# Antibody variants against an HTH LytTR-type domain-containing protein

The target was an HTH LytTR-type domain-containing protein from Atopobium: MRISITEKDGFEGIEVKLTVDPHNPQLPRLLEVLRMSEGKFLAYQGAGTERIVIPFAQVAFVEAHEPRAHIHCMDGRVFESAQRLRALENDLEHTEFIRISKQLIVNFDAVIGIRPELYGRMVLDLQGGTTVLVSRAYANTIKQKLTSWK

The starting antibody Fv, with VH and VL each numbered sequentially, was: VH: QVQLVQSGAEVKKPGASVKVSCKASGYTFTHYAINWVRQAPGQGLEWMGWIISWLDAENYAQKVQGRVTMTADTSTSTAYMDLRSLRSDDTAVYYCARGDRGLHPRHFGILEVWGQGTTVTVSS VL: DIVMTQTPLSLSVTPGQPASISCKSSQSLLSSNGNTRLYWYLQKPGQPPQLLIYEASKPASGVPDRFSGSGSGTDFTLKISRVEAEDVGIYYCMQNRFFRLTFGQGTKVEIK

The predicted pose of the binder on its target:
């Protein structure tokens, strides 16, 4: 992959131009990485045939749905990711998205309430009306998120 | 009706400790954080920290880090703030205030319910 | 921690006239979900503080229409369209971004 960079004083934002064979197998992942750097998911609807770009701010949680993941928006829309939950977790490492169980990654910006539950678990109330369960194995991650500073 | 009722005024010498109580009623104590805010005479408000009792999680302001401990007794719905190694500049009114359910940034800092305040005077 | 700077620190107003208080933060108070983490409080003489405005512009329950908040990013304004005798006290801005709170220095509002 050849990369050329042109820097202009006073240029706002970043412009990326790609010249590629439309069937290049690297293109889908490259587009996804570029969208993720902007705080957006590249997702699909219409039985996986239609591409859609979804800002992180619209997403409440991501759910495992083998072999892919489902992206659940705060307004109730659901889209499919081309990635498994583990891969998405890695891409989201420095964001407000937090793994809360084997099946779920939550957008912590979508959380409007945090309540105790039996057996060391907790419940998160999400914007849009959904509630999700944080498993015992992941509960300390929530505590660390609230008490870590920098 | 949601209420926070604090313990009475205290007079202390430099180097001593003080423990202020804040008894909550009218809501599910474990569903909300308790914040502590102080105000020195003629000065503005200063946040000291918060506690989420059921999570055993606390966050303290840098200025009082190492000298303050915030605890809670869920069986009595009472929060406590223990300030050690008192100095004259710790003379203030200390308030407790109810935060949001948990500490999510969207709702965390909505301090809608305040205690009546506890005057702590530190003098020789 | 985020520093909150209020201007003016004191304001003397003729009853029925408008008042305006500025608050500036050392960092953006806009969260990733589009909400602004800025709050306004009024402390009347001898009372604990009370919430006036949440999320920069939203009035708290029971707050009169003469109070309004505006601003975004790092620059915020509280306006009182017509100051009344009951509005006397100290006004504070407060931020809650990153699970840590800081208050502005306060603005004392008095009636001439």
């Amino acid at each position: 992959m050849r990369i050329s960079i042109t820097e202009k004083d006073g240029f706002e934002g970043i412009e990326v131009k790609l010249t590629v064979d439309p069937h290049n197998p690297q293109l889908p992942r490259l587009l996804e990485v570029l969208r993720m750097s902007e705080g957006k998911f590249l997702a699909y609807q219409g039985a996986g045939t239609e591409r859609i770009v979804i800002p992180f701010a619209q997403v409440a949680f991501v759910e495992a749905h083998e072999p892919r993941a489902h992206i659940h928006c705060m307004d109730g829309r659901v889209f499919e990711s081309a990635q498994r939950l583990r891969a998405l977790e890695n891409d989201l490492e420095h964001t407000e998205f937090i793994r809360i169980s084997k099946q779920l990654i939550v957008n912590f910006d979508a959380v409007i309430g945090i309540r105790p539950e039996l057996y060391g678990r907790m419940v998160l109330d999400l914007q849009g009306g959904t509630t999700v369960l944080v498993s015992r194995a992941y509960a300390n991650t929530i505590k660390q998120k609230l008490t870590s500073w920098k | 009706q949601v209420q926070l009722v604090q313990s009475g005024a205290e007079v202390k010498k430099p180097g001593a400790s003080v423990k202020v109580s804040c008894k909550a009623s009218g809501y599910t104590f474990t569903h909300y954080a308790i914040n502590w805010v102080r105000q020195a005479p003629g000065q503005g408000l200063e946040w000291m920290g918060w506690i989420i009792s059921w999570l055993d999680a606390e966050n303290y302001a840098q200025k009082v880090q190492g000298r303050v401990t915030m605890t809670a007794d869920t069986s009595t719905s009472t929060a406590y703030m223990d300030l050690r190694s008192l100095r004259s500049d710790d003379t203030a009114v200390y308030y407790c205030a109810r935060g949001d359910r948990g500490l999510h940034p969207r709702h965390f800092g909505i301090l809608e319910v305040w205690g009546q305040g506890t005057t702590v005077t530190v003098s020789s | 921690d985020i520093v909150m700077t209020q201007t003016p620190l004191s304001l003397s107003v003729t009853p029925g006239q408008p008042a305006s208080i500025s608050c500036k933060s050392s960092q953006s108070l806009l969260s990733s979900n589009g909400n602004t983490r800025l709050y306004w409080y009024l402390q009347k003489p001898g009372q604990p503080p009370q919430l006036l405005i949440y999320e920069a512009s939203k009035p708290a329950s029971g707050v009169p229409d003469r109070f309004s908040g505006s601003g975004s990013g790092t620059d915020f304004t509280l306006k009182i369209s017509r100051v009344e005798a009951e509005d006397v006290g100290i006004y504070y801005c407060m931020q809650n971004r990153f699970f840590r709170l800081t208050f502005g220095q306060g603005t004392k509002v008095e009636i001439k």

All structures and effects on binding described here came from computation rather than experiment.

## 1. VH L55→G and R101→K

VH L55 lay against target K143, whereas VH R101 had no lasting contact. The mutant was predicted to bind worse and was dropped, leaving the starting design as the reference. It could not be placed reliably on the target, so no contacts explained the loss, although glycine may have left the loop too flexible.

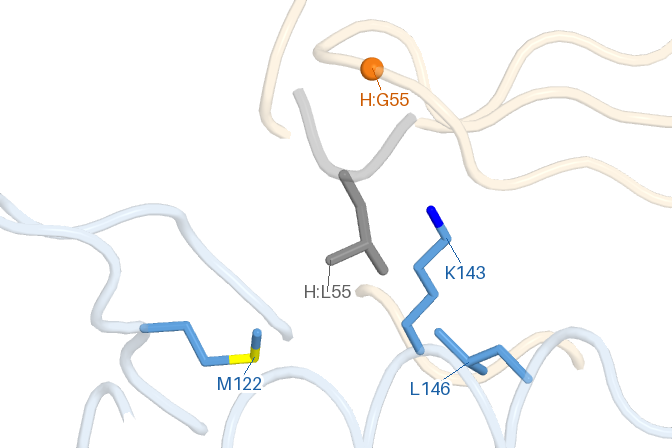
VH L55→G laid onto the earlier pose, with the old side chain in gray, the new residue in orange, and target M122, K143 and L146 in blue. Each close-up shows one of several predicted models, with close polar atoms joined by dashes; a bond that most other predictions lack is treated as absent in the text.

## 2. VH A57→L, G102→Y and H104→N

Of these residues, only VH A57 had a steady partner, target K143. Predicted recognition was far better in this mutant, which became the reference. VH L57 reached target K143, L146 and T147, VH Y102 rested on target R115 and P116, and VH N104 hydrogen-bonded to the backbone of target I112. The larger side chains probably filled empty space while the amide anchored CDR-H3, but their contributions could not be separated.

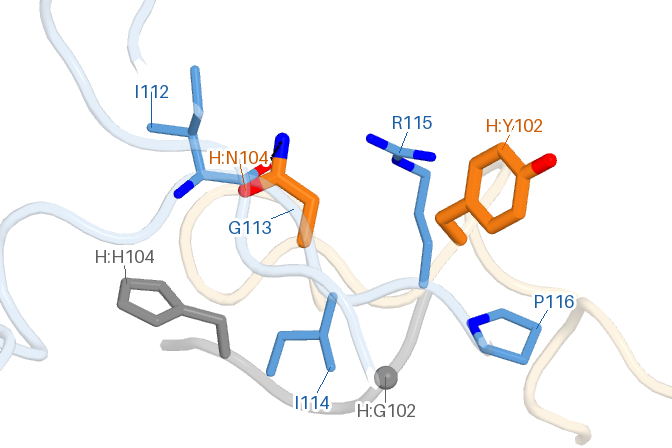
VH H104→N and G102→Y beside target I112 to P116, with the old binder laid onto the new pose.

## 3. VH F29→I and VL F98→D

VH F29 made no steady contact, while VL F98 leaned on target W149 and K150. With both edits in place, predicted binding was stronger, and the mutant became the reference. VH I29 stayed out of contact, and VL D98 only grazed target L146 and S148. The contacts did not explain the gain, though a small acidic residue might suit the neighbourhood of target K150.

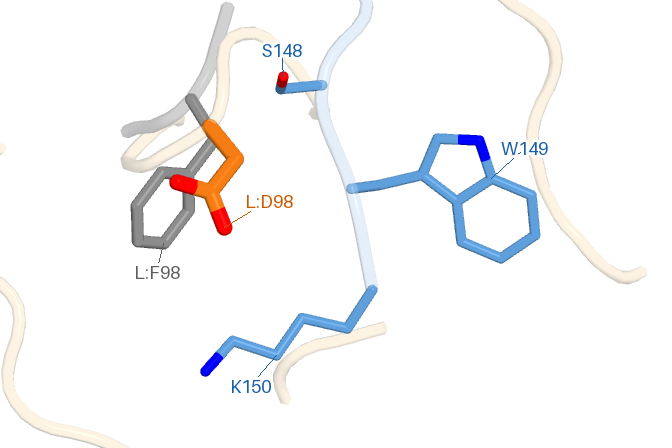
VL F98→D beside target S148, W149 and K150.

## 4. VH D56→N, E58→Q and L111→M

VH E58 brushed target T147, and VH D56 and L111 had no regular partners. The mutant brought no appreciable predicted gain or loss, so the reference stood. VH Q58 still brushed the same threonine, and the other two remained unengaged. Neutralizing these two acids apparently mattered little at the edge of the interface.

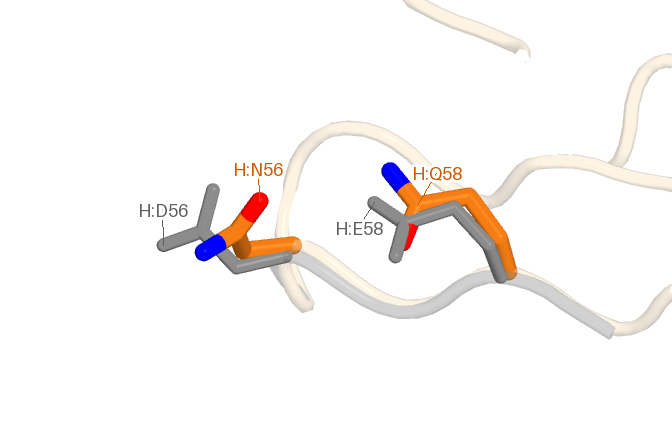
VH E58→Q and D56→N, with no target residue near enough to be drawn.

## 5. VH N59→R and P105→E

VH N59 touched target T147, and VH P105 nestled among target F108, V111, I112 and I114. Modelled recognition was far poorer in this mutant, and it was discarded. VH R59 merely skimmed target W149, VH E105 held no steady contact, and backbone hydrogen bonds involving VH L55 and R106 disappeared. A carboxylate was probably ill suited to the hydrophobic patch that proline had covered, although the arginine may also have contributed.

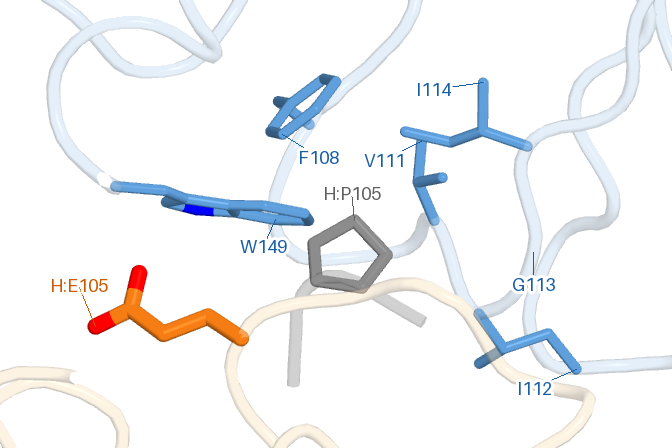
VH P105→E with target F108, V111 to I114 and W149.

## 6. VH L103→Y with VL D98→T and F99→P

VH L103 shared a backbone hydrogen bond with target I114, VL D98 grazed target L146 and S148, and VL F99 covered target F108 and L146. With these edits, predicted binding was weaker than for the reference, which was retained. VH Y103 lacked the backbone bond, VL T98 was unengaged, and VL P99 lay instead on target T147 and W149. VH P105 also left target F108, suggesting that poorer coverage of this aromatic residue was part of the cost.

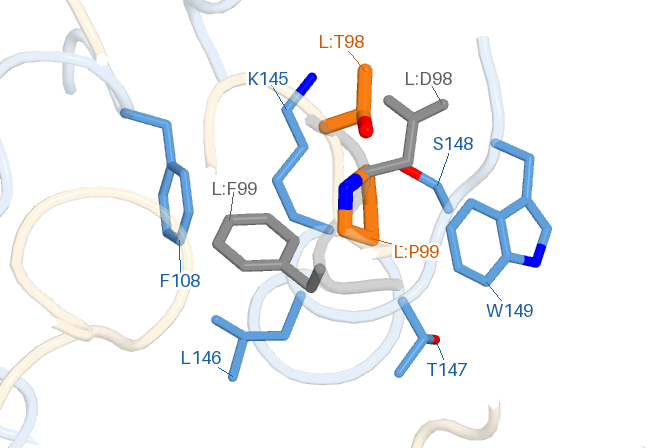
VL F99→P and D98→T near target F108 and K145 to W149.

## 7. VL D98→T and R100→Y

VL D98 lightly touched target L146 and S148, and VL R100 lay along target W149. The mutant was expected to bind worse and was dropped. VL T98 had no steady partner, but VL Y100 kept target W149, which VH W47 and N59 now also reached. Elsewhere, VH W54, Y102 and R106 lost interactions with target M122, P116 and D109, respectively. Extra contact around the target tryptophan apparently did not repay those losses.

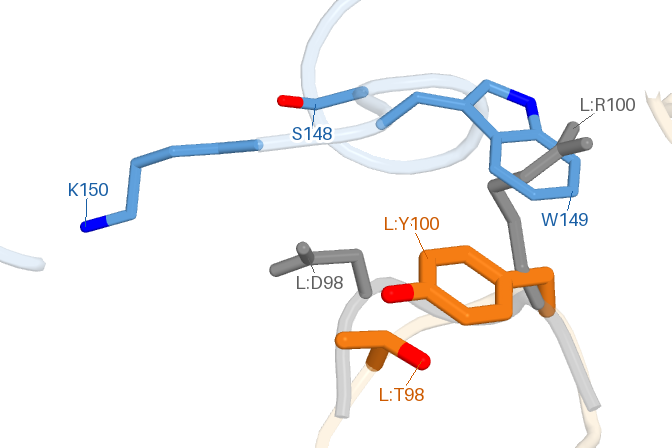
VL R100→Y and D98→T beside target S148, W149 and K150.

## 8. VH L55→F and VL F99→L

VH L55 touched target M122 and K143, with a backbone hydrogen bond to the latter, and VL F99 covered target F108 and L146. Predicted recognition was far poorer in this mutant, and the reference stood. VH F55 spread onto target I114, R115 and P116, while VH W54 lost target I114 and M122. VL L99 exchanged target F108 for W149. The new ring may have crowded its tryptophan neighbour, and the smaller leucine may have covered the hydrophobic surface less well.

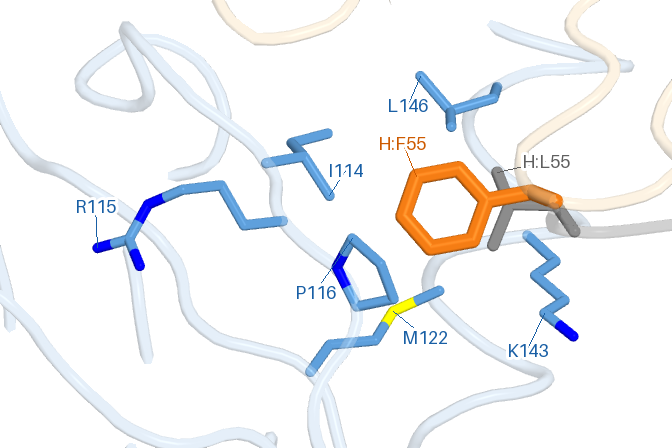
VH L55→F among target I114 to P116, M122, K143 and L146.

## 9. VH W54→G, Y102→W and L103→E

VH W54 spanned target I114, R115, P116 and M122, VH Y102 met target R115 and P116, and VH L103 bonded to the backbone of target I114. With these edits, computed binding was far weaker than for the reference, and none was kept. VH G54 made no steady contact, and VH L55 lost its packing. VH W102 lay on target I114 and P116, and VH E103 preserved the backbone bond. Removing the broad indole at VH 54 was a plausible, though unisolated, cause.

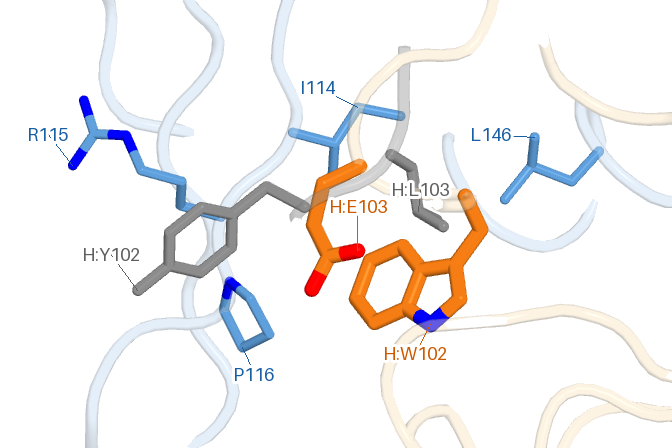
VH L103→E and Y102→W with target I114, R115, P116 and L146.

## 10. VH N104→V and VL S32→D

VH N104 hydrogen-bonded to the backbone of target I112, and VL S32 to target D109. The mutant was predicted to bind far worse and was rejected. The pose shifted, leaving VH V104 on target V111 and VL D32 just within reach of target K150. Valine has no side-chain hydrogen-bonding group, and aspartate would tend to repel target D109, so either edit could have released a polar anchor.

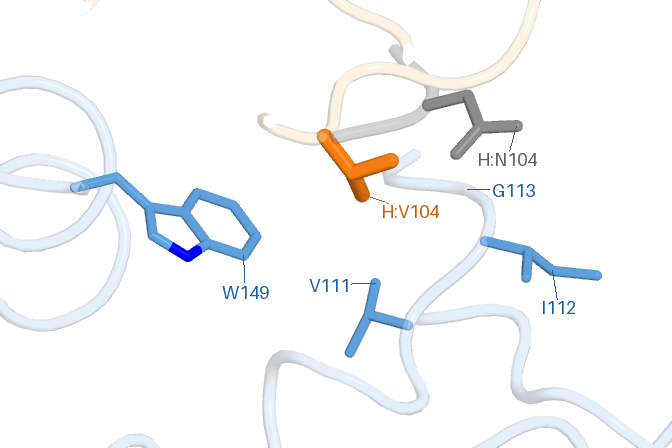
VH N104→V near target V111, I112, G113 and W149.

## 11. VH R106→Y and F108→W

VH R106 touched target I112 and hydrogen-bonded to target Q127 and the D109 backbone, while VH F108 had no steady partner. Predicted recognition was better in this mutant, which became the reference. VH Y106 kept the backbone bond and rested against target D109, and VH W108 reached target L146. VH N59 gained a bond to that leucine's backbone, and VH Y102 took over the bond to target I114 from VH L103. Fuller burial of target L146 by the larger ring probably helped, as may the tyrosine's packing.

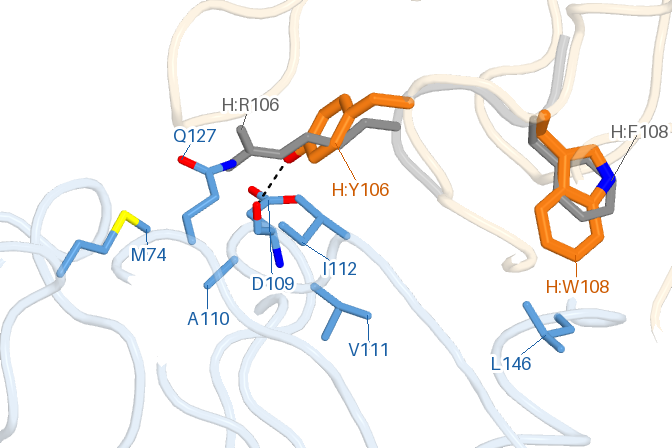
VH R106→Y and F108→W with target residues including D109, I112, Q127 and L146.

## 12. VL S32→H and N33→Q

VL S32 and N33 both hydrogen-bonded to target D109. With the two edits in place, predicted binding was far weaker than for the new reference, which was retained. VL H32 touched target D109 without bonding to it, and VL Q33 only skirted that region. Packing by VH H31, W54 and L55 also diminished. Short polar side chains seemed necessary here, since larger ones failed to reproduce the bonds despite having suitable groups.

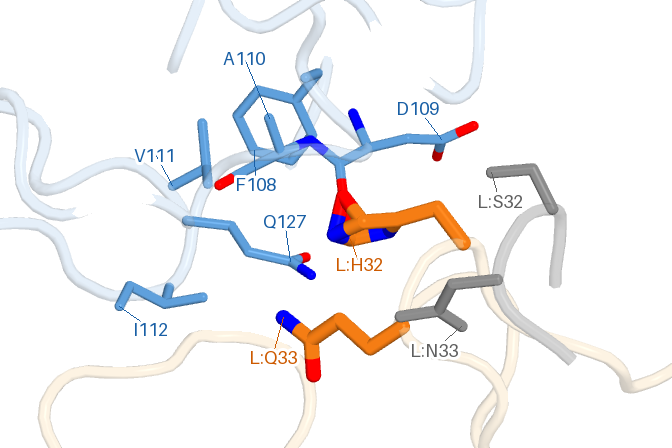
VL S32→H and N33→Q beside target F108 to I112 and Q127, with the old binder laid onto the new pose.

## 13. VH L57→G and N104→I with VL R100→W

VH L57 contacted target K143, L146 and T147, VH N104 bonded to target I112, and VL R100 flanked target W149. The mutant was expected to bind far worse and was dropped. No dependable binding geometry emerged, leaving the cause uncertain. On chemical grounds, glycine would forfeit the leucine's packing and isoleucine the amide's hydrogen bond.

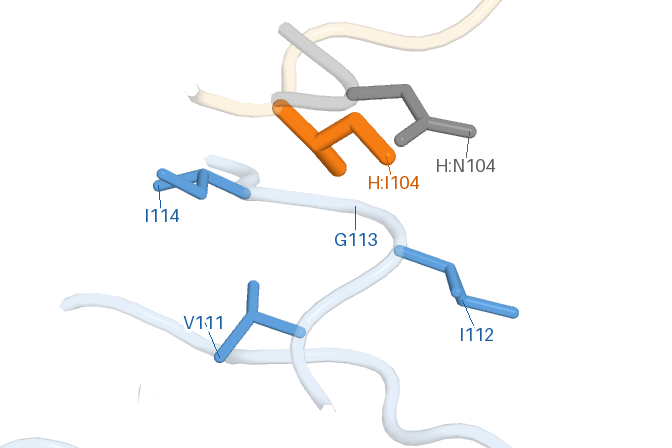
VH N104→I with target V111 to I114.

## 14. VL F99→I and R100→H

VL F99 sat against target F108, K145 and L146, and VL R100 against target W149. Modelled recognition was far poorer in this mutant, and the reference stood. VL I99 reached only target T147, VL H100 had no steady contact, and VH W50 and N59 lost their hold on target L146. A branched aliphatic residue and a short ring probably could not span the surface that phenylalanine and arginine had covered.

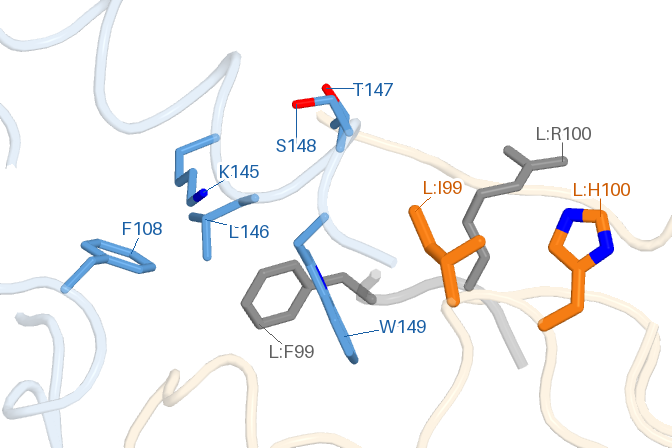
VL F99→I and R100→H near target F108 and K145 to W149.

## 15. VH R101→D and L103→F

VH R101 had no regular partner, and VH L103 rested on target I114. With these edits, computed binding was far weaker than for the reference, and both were discarded. VH D101 remained unengaged, while VH F103 formed a backbone bond with target I114 and touched target R115. However, VH H31 lost target P116, and VH W54 and L55 lost target M122. The local contacts did not explain the outcome, but the added bulk or reversed charge may have unsettled neighbouring loops.

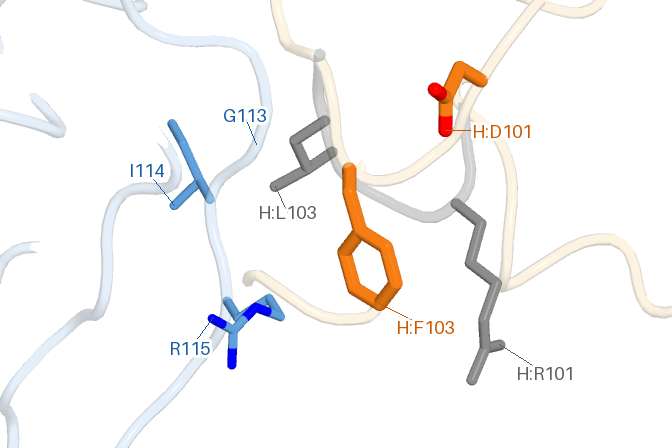
VH L103→F and R101→D beside target G113, I114 and R115.

## 16. VH H31→M and W108→I

VH H31 touched target P116, and VH W108 touched target L146. The mutant was predicted to bind far worse and was set aside. VH M31 kept its partner, but VH I108 scarcely reached target L146, and VH W54, L55 and P105 each lost some packing. Isoleucine, like the original phenylalanine, may have been too short at VH 108, although an effect of the methionine could not be excluded.

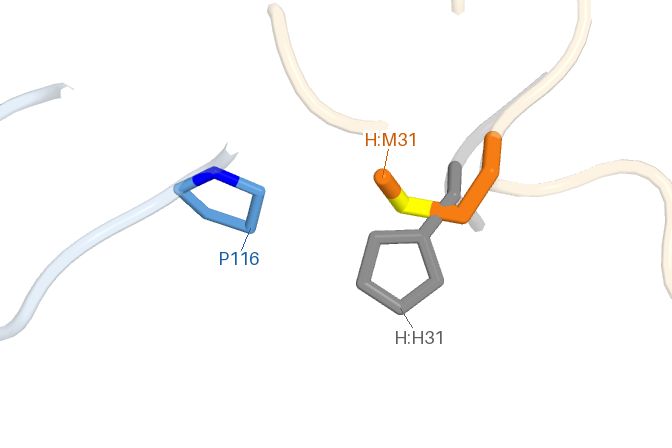
VH H31→M beside target P116.

## 17. VH E58→V and N104→L with VL R100→F

VH E58 brushed target T147, VH N104 bonded to the backbone of target I112, and VL R100 lay along target W149. Predicted recognition was far poorer in this mutant, and it was not adopted. VH V58 kept the same faint contact, VH L104 touched target I112 without a hydrogen bond, and VL F100 moved to target S148. VH Y102 also lost its bond to target I114. As with valine and isoleucine, a nonpolar residue at VH 104 seemed unable to replace the amide, though other edits accompanied each.

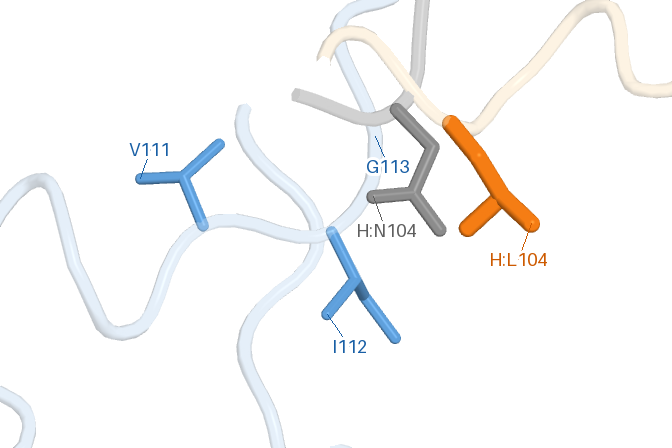
VH N104→L with target V111, I112 and G113.

## The best design and what the predictions favored

The best design was mutant 11, which was predicted to bind far better than the starting Fv and had a confidently modelled interface. It carried VH F29→I, A57→L, G102→Y, H104→N, R106→Y and F108→W, together with VL F98→D.

Its sequence was: VH: QVQLVQSGAEVKKPGASVKVSCKASGYTITHYAINWVRQAPGQGLEWMGWIISWLDLENYAQKVQGRVTMTADTSTSTAYMDLRSLRSDDTAVYYCARGDRYLNPYHWGILEVWGQGTTVTVSS VL: DIVMTQTPLSLSVTPGQPASISCKSSQSLLSSNGNTRLYWYLQKPGQPPQLLIYEASKPASGVPDRFSGSGSGTDFTLKISRVEAEDVGIYYCMQNRDFRLTFGQGTKVEIK

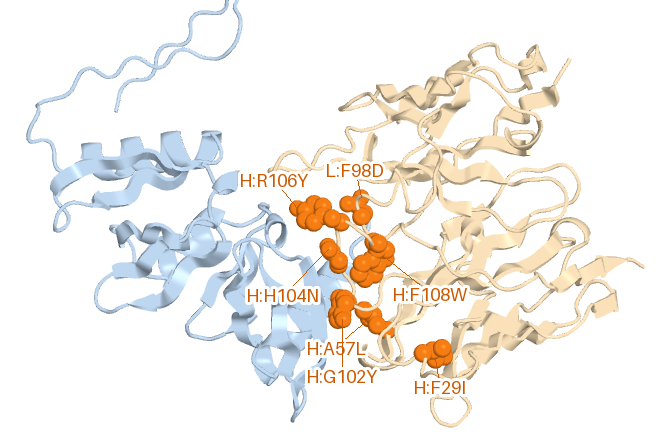
The whole final complex, with the target in pale blue, the binder in pale orange, and side chains that differ from the start as orange spheres.

Because edits always came in groups, preferences at single positions remained inferences. The predictions favored broad hydrophobic coverage of the target's helical L146 and its surroundings by VH W50, L57 and W108 and VL F99. Along the target strand from I112 to P116, and at nearby M122, they favored aromatic residues at VH 54 and 102, leucines at VH 55 and 103, and a compact proline at VH 105. The preferred polar anchors were asparagine at VH 104 for the target I112 backbone, and VH Y106 with the short VL S32 and N33 for target D109. Beside target W149, designs with arginine at VL 100 and aspartate at VL 98 fared best.

The predictions argued against glycine at VH 54, 55 or 57, aromatic bulk at VH 55 or 103, nonpolar residues at VH 104, and acids at VH 105 or VL 32. They also disfavored enlarging VL 32 and 33 or replacing VL F99 and R100, even when the substitutes found contacts of their own.